# Editing an antibody Fv against 4a-hydroxytetrahydrobiopterin dehydratase

The target was 4a-hydroxytetrahydrobiopterin dehydratase from *Leptospira wolffii*.

Target sequence: MNNSPRPVTDDELRKELPLGWEVVEASGIKKLRKTYELTKYSSGIDLVIKLAGLADTMDHHPDILLGYRVVKVEIYTHTIEGISALDLQFAIAAEKIHLKE

Starting binder, with heavy chain (HC) and light chain (LC) each numbered sequentially: VH: QVQLQQWGAGLLKPSETLSLTCAVYGVSVDFSFSYWIRQPPGKGLEWIGEIFVHGLTDYNPSLKSRVTISVDTSKNQFSLKLSSVTAADTAVYYCARERIKTKLDPGLYLDIWGQGTMVTVSS VL: DIQMTQSPSSLSASVGDRVTITCRASQSIGKGLNWYQQKPGKAPKLLIYAYRIANSGVPSRFSGSGSGTDFTLTISSLQPEDFATYYCQQDKSDPWTFGQGTKLEIK

All structures and binding effects were computed rather than measured.

## Trial 1: HC p.Phe33His, p.Leu56Phe and p.Pro106Ala

HC Phe33 lay against target Ile92, Ala93 and Lys96, HC Leu56 against target Leu54 and Thr57, and HC Pro106 against target Leu19. With all three replaced, predicted affinity went down relative to the start.

HC His33 kept only target Lys96, and HC Ala106 had no stable contact. HC Phe56 added target Met58, and HC Phe31 reached target Ala85. Lost nonpolar packing may have outweighed these gains, though the trial did not separate the edits.

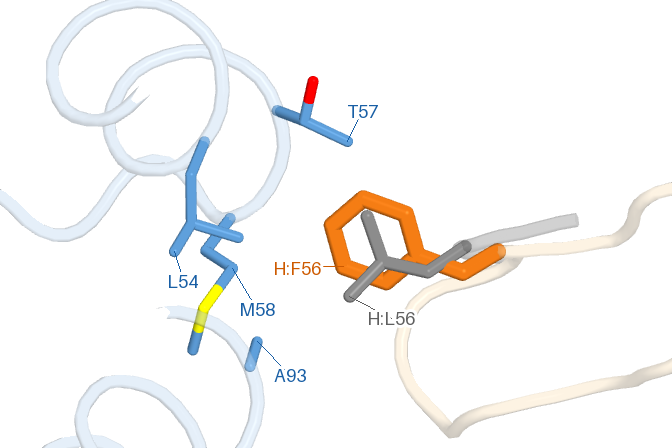
HC p.Leu56Phe near target Leu54, Thr57 and Met58, with the old side chain gray, the new one orange and target residues blue. Only one of the repeated predictions is pictured each time, with dashes for its possible hydrogen bonds; only those that persist from model to model count as bonds in the text.

## Trial 2: HC p.Phe31Ala, p.Phe52Leu and p.Pro106Tyr

HC Phe31 touched target Glu12, Glu16, Leu88, Gln89 and Ile92. HC Phe52 covered target Gln89, Ile92 and Ala93, and HC Pro106 met target Leu19. In this variant, the binder's modelled hold on the target was far weaker.

HC Ala31 retained only target Glu16, HC Leu52 lost target Ala93, and HC Tyr106 merely grazed target Leu99. The binder shifted, and HC His54 lost its hydrogen bond to target Gln89. Removing two rings from the same helical surface probably left it poorly covered.

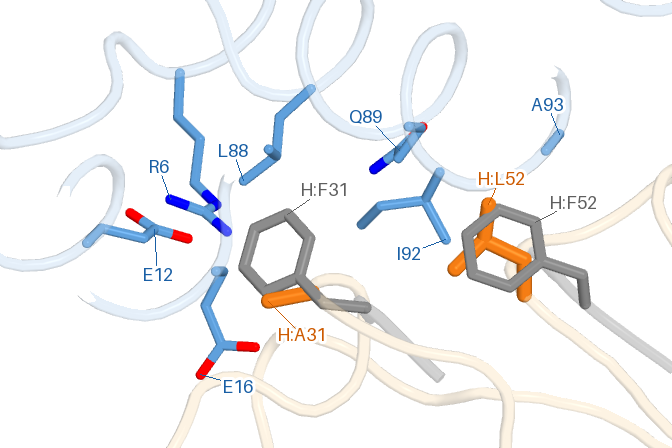
HC p.Phe31Ala and p.Phe52Leu with target Glu12, Glu16, Leu88, Gln89, Ile92 and Ala93.

## Trial 3: HC p.Phe52Trp

Tryptophan replaced HC Phe52, which rested on target Gln89, Ile92 and Ala93. This binder was expected to bind less avidly than the best design so far, still the starting one.

HC Trp52 lay on target Ala93, Lys96 and Ile97. HC His54 lost its hydrogen bond to target Gln89, and HC Leu56 left target Leu54, suggesting that the larger ring disturbed the rest of its loop.

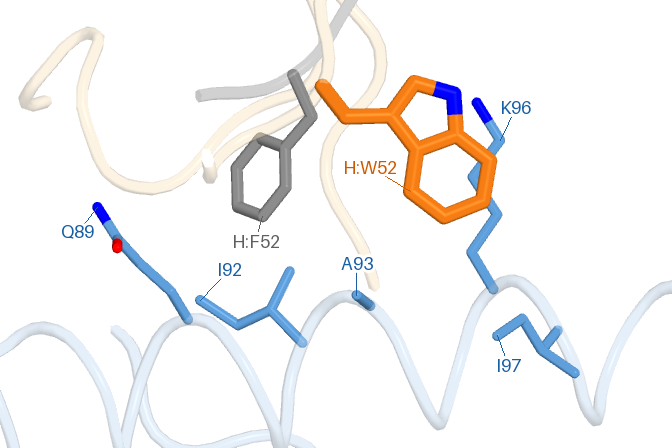
HC p.Phe52Trp with target Gln89, Ile92, Ala93, Lys96 and Ile97.

## Trial 4: HC p.Phe33Asp, p.Glu50Gln and p.Ile100Leu

HC Phe33 touched target Ile92, Ala93 and Lys96, HC Glu50 formed a salt bridge with that lysine, and HC Ile100 touched target Glu95, Lys96 and Leu99. Carrying these edits, the binder formed a predicted interaction that roughly matched that of the best design so far, and they were dropped.

HC Asp33 took up the salt bridge that HC Gln50 could not make, a possible compensation. HC Leu100 traded target Leu99 for Ile92, while HC Phe52 lost its packing.

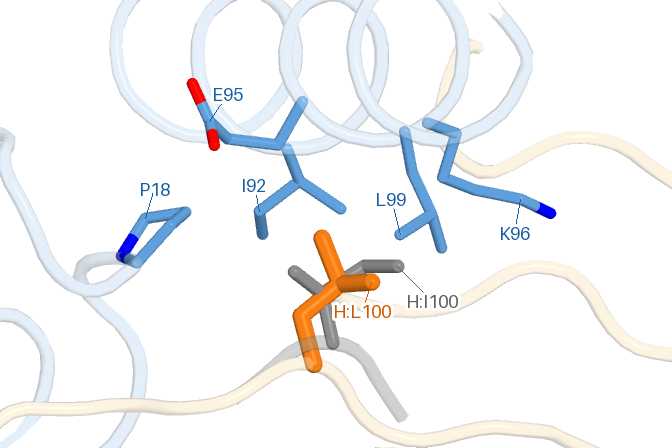
HC p.Ile100Leu with target Ile92, Glu95, Lys96 and Leu99.

## Trial 5: HC p.Leu56Phe

HC Leu56, beside target Leu54 and Thr57, was now changed alone. Bearing this substitution, the binder was predicted to bind less strongly.

HC Phe56 kept both neighbours and added target Met58, so the contacts did not explain the decline. A rigid ring may have fitted this helix less comfortably than leucine, and may also have contributed to the result of trial 1.

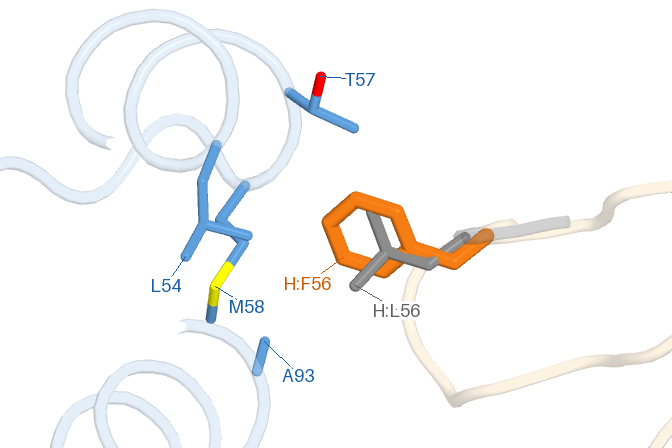
HC p.Leu56Phe with target Leu54, Thr57, Met58 and Ala93.

## Trial 6: HC p.Glu50Ile

Isoleucine replaced HC Glu50, a salt-bridge partner of target Lys96. Predicted affinity stayed about flat, and the edit was not kept.

HC Ile50 only brushed the lysine, while HC Phe31 gained target Ala85. The bridge seemed dispensable, perhaps because HC Glu98 also paired with that charge.

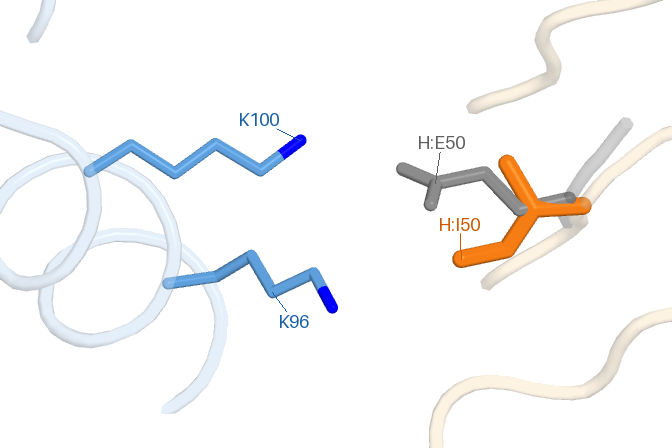
HC p.Glu50Ile with target Lys96 and Lys100.

## Trial 7: HC p.Ser32Tyr

HC Ser32 had no lasting contact with the target. In the tyrosine variant, the binder's computed hold was stronger, and this became the best design so far.

HC Tyr32 lay against target Glu16 and hydrogen-bonded to it. HC Phe31 gained target Ala85 and HC Tyr35 bonded to target Lys96, although HC Leu56 lost target Thr57. Tyrosine probably spanned a gap that serine could not, offering a ring for packing and a hydroxyl for the carboxylate.

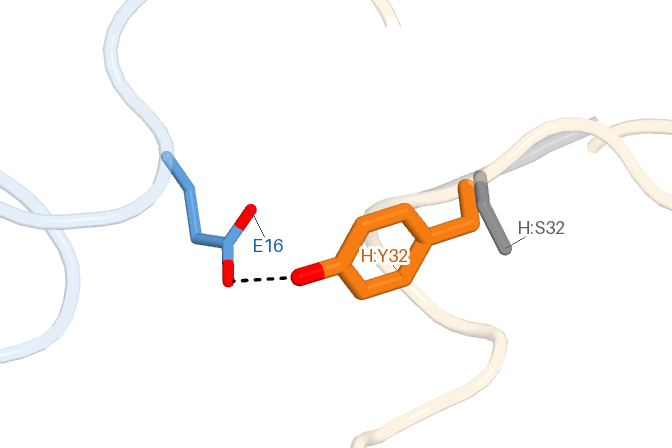
HC p.Ser32Tyr with target Glu16.

## Trial 8: HC p.Tyr32Lys, p.Phe33Lys and p.Phe52Leu

HC Tyr32 engaged target Glu16, while HC Phe33 and Phe52 together covered target Gln89, Ile92, Ala93 and Lys96. The edited binder was expected to bind far less avidly than the best design so far.

HC Lys32 formed a salt bridge with target Glu16 and touched Ile92, but HC Lys33 found no steady partner and HC Leu52 kept only target Gln89. The binder moved, and HC Phe31 left target Gln89 and Ile92. A new charge pair apparently could not repay the disrupted packing, and target Lys96 may have repelled HC Lys33.

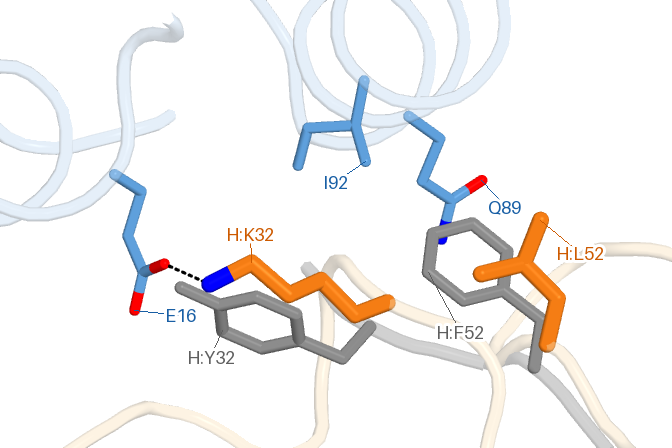
HC p.Phe52Leu and p.Tyr32Lys with target Glu16, Gln89 and Ile92, the old binder superimposed on the new pose.

## Trial 9: HC p.Tyr35Gln, p.Glu50Trp and p.Thr102Trp

HC Tyr35 hydrogen-bonded to target Lys96, HC Glu50 by now paired with target Lys96 and Lys100, and HC Thr102 touched target Glu16 and Leu17. With these edits, the modelled interaction about matched that of the best design so far, which was retained.

HC Gln35 scarcely reached target Lys96, HC Trp50 lay against it, and HC Trp102 had no stable contact. New packing, including HC Leu108 on target Lys100, may have offset the lost polar bonds.

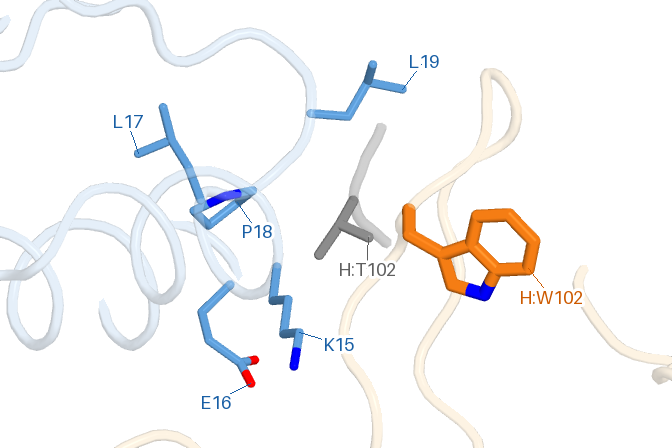
HC p.Thr102Trp with target Glu16, Leu17, Pro18 and Leu19.

## Trial 10: HC p.Phe31Tyr, HC p.Leu104Glu and LC p.Arg52Ser

HC Phe31 sat among target Glu12, Glu16, Ala85, Leu88, Gln89 and Ile92. HC Leu104 touched target Arg14 and Lys15, and LC Arg52 had no steady target partner. Bearing these substitutions, the binder bound with essentially unchanged predicted strength, and none was kept.

HC Tyr31 preserved most of the packing and hydrogen-bonded to target Glu12, while HC Glu104 and LC Ser52 made no lasting contact. HC Arg99 lost its salt bridge to target Glu16, so gains and losses plausibly cancelled.

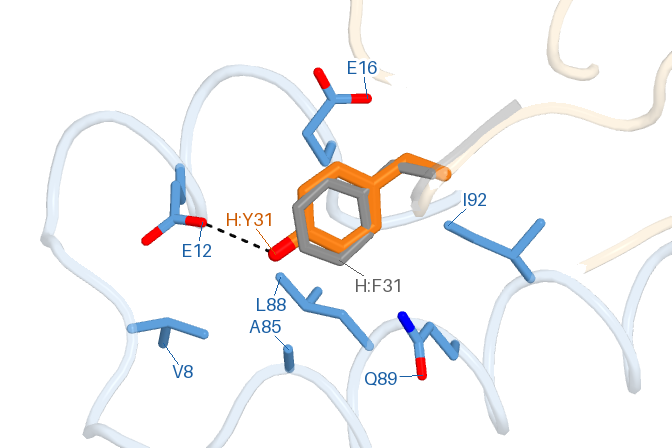
HC p.Phe31Tyr with target Glu12, Glu16, Ala85, Leu88, Gln89 and Ile92.

## Trial 11: HC p.Phe52Leu, p.Val53Gly and p.Thr102Gln

HC Phe52 covered target Gln89, Ile92 and Ala93, HC Val53 touched target Gln89, and HC Thr102 met target Glu16 and Leu17. Predicted affinity went up, and all three edits were carried forward.

HC Gln102 settled against target Pro18 and Leu19, hydrogen-bonding to the Leu19 backbone and to target Glu95. HC Leu52 kept target Gln89 and Ile92, and HC Gly53 hardly touched target Gln89. Glutamine's longer reach and its amide, both donor and acceptor, offered a likely explanation, but no edit was isolated. HC Leu52 had also appeared in two much poorer variants, so its own effect remained unclear.

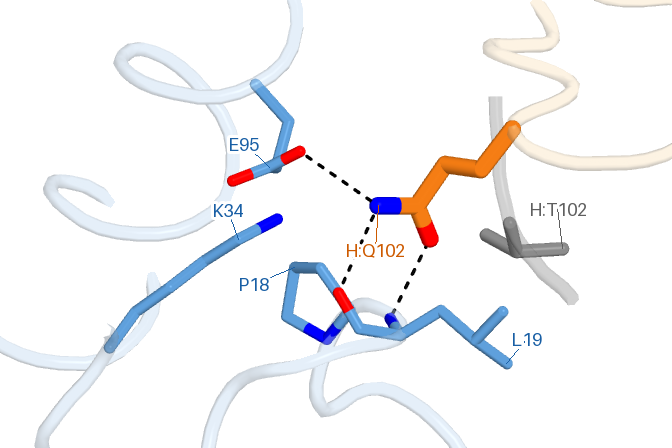
HC p.Thr102Gln with target Pro18, Leu19, Lys34 and Glu95, the old binder superimposed on the new pose.

## Trial 12: HC p.Glu98Leu

HC Glu98 lay against target Lys96 and formed a salt bridge with it. In the leucine variant, the predicted hold on the target was stronger, and the edit joined the best design so far.

HC Leu98 kept the packing without the bridge. Burying a carboxylate carries a desolvation cost, and with HC Glu50 already paired to the lysine's charge, leucine may have better suited its hydrocarbon stem.

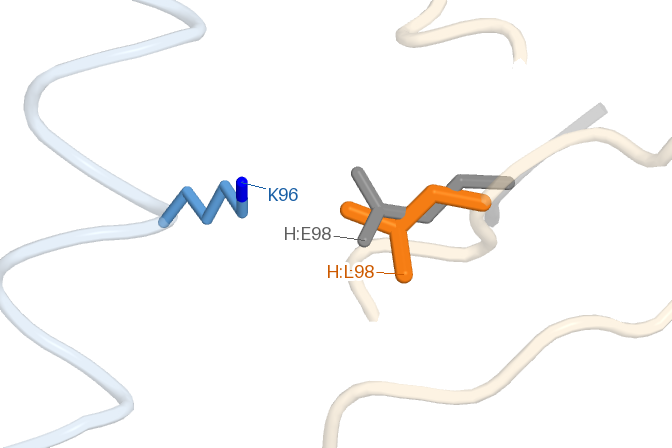
HC p.Glu98Leu with target Lys96.

## Trial 13: HC p.Phe31Tyr

HC Phe31, still among target Glu12, Glu16, Ala85, Leu88, Gln89 and Ile92, was changed alone. This binder was expected to bind about as avidly as the best design so far, so phenylalanine stayed.

HC Tyr31 kept that packing and added hydrogen bonds to target Arg6 and Glu12, but HC Tyr32 lost its grip on target Glu16. One gain apparently came at a neighbour's expense.

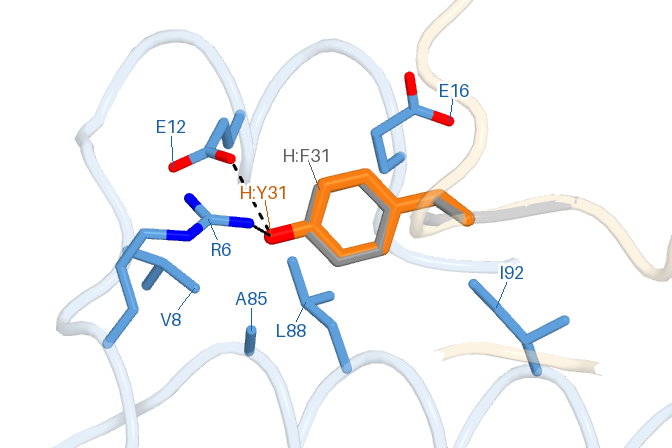
HC p.Phe31Tyr with target Arg6, Glu12, Glu16, Leu88 and Ile92.

## Trial 14: HC p.Phe31Tyr, p.Phe33Tyr and p.Leu98Glu

HC Phe31 occupied the same patch, HC Phe33 touched target Ile92, Ala93 and Lys96, and HC Leu98 rested on that lysine. Carrying these edits, the binder formed a weaker computed interaction than the best design so far.

HC Tyr31 repeated the previous trade, HC Tyr33 lost target Ile92, and HC Glu98 regained its salt bridge. Given trials 12 and 13, the returning glutamate was a likely cause, with HC Tyr33 possibly contributing.

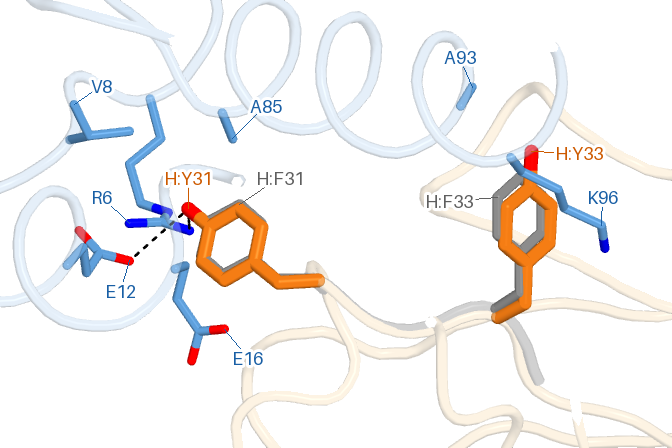
HC p.Phe31Tyr and p.Phe33Tyr with target Arg6, Glu12, Glu16, Ala93 and Lys96.

## Trial 15: HC p.Gly55Ser

HC Gly55 made no stable contact with the target. Bearing serine there, the binder was predicted to bind with much the same strength, and the edit was dropped.

HC Ser55 only skimmed target Thr57 and Met58, probably too lightly to matter.

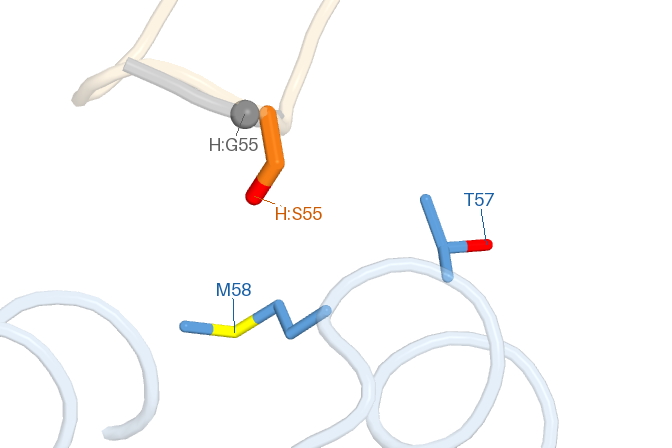
HC p.Gly55Ser with target Thr57 and Met58.

## The resulting design and what the target favored

The overall best design came from trial 12 and carried HC p.Ser32Tyr, p.Phe52Leu, p.Val53Gly, p.Glu98Leu and p.Thr102Gln. Its predicted binding was far better than the start's, and its interface was modelled with confidence.

Final sequence: VH: QVQLQQWGAGLLKPSETLSLTCAVYGVSVDFYFSYWIRQPPGKGLEWIGEILGHGLTDYNPSLKSRVTISVDTSKNQFSLKLSSVTAADTAVYYCARLRIKQKLDPGLYLDIWGQGTMVTVSS VL: DIQMTQSPSSLSASVGDRVTITCRASQSIGKGLNWYQQKPGKAPKLLIYAYRIANSGVPSRFSGSGSGTDFTLTISSLQPEDFATYYCQQDKSDPWTFGQGTKLEIK

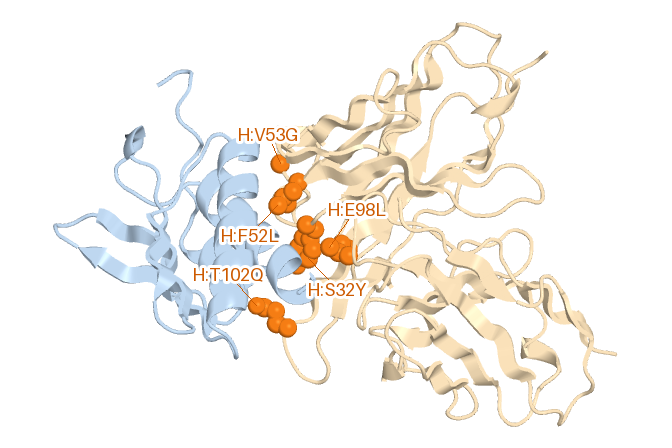
The whole final complex, with the target pale blue, the binder pale orange and side chains that differ from the start as orange spheres.

The predictions favored nonpolar cover over the target helix bearing Leu88, Gln89, Ile92, Ala93 and Lys96. The rings of HC Phe31 and Phe33 supplied much of it, with phenylalanine or leucine at HC 52, and tyrosine was tolerated at HC 31. Leucine was preferred at HC 56, beside target Leu54, Thr57 and Met58, and at HC 98, against target Lys96.

Around that core, they favored polar side chains long enough to reach a partner: tyrosine at HC 32 for target Glu16 and, less certainly, glutamine at HC 102 for target Leu19 and Glu95. Salt bridges from HC Asp30 to target Arg6 and from LC Asp94 to target Lys100 persisted but were never tested.

The predictions argued against larger rings at HC 52, phenylalanine at HC 56, glutamate at HC 98, and combinations that stripped several rings from the core. An extra contact or salt bridge was not in itself a sign of stronger predicted binding.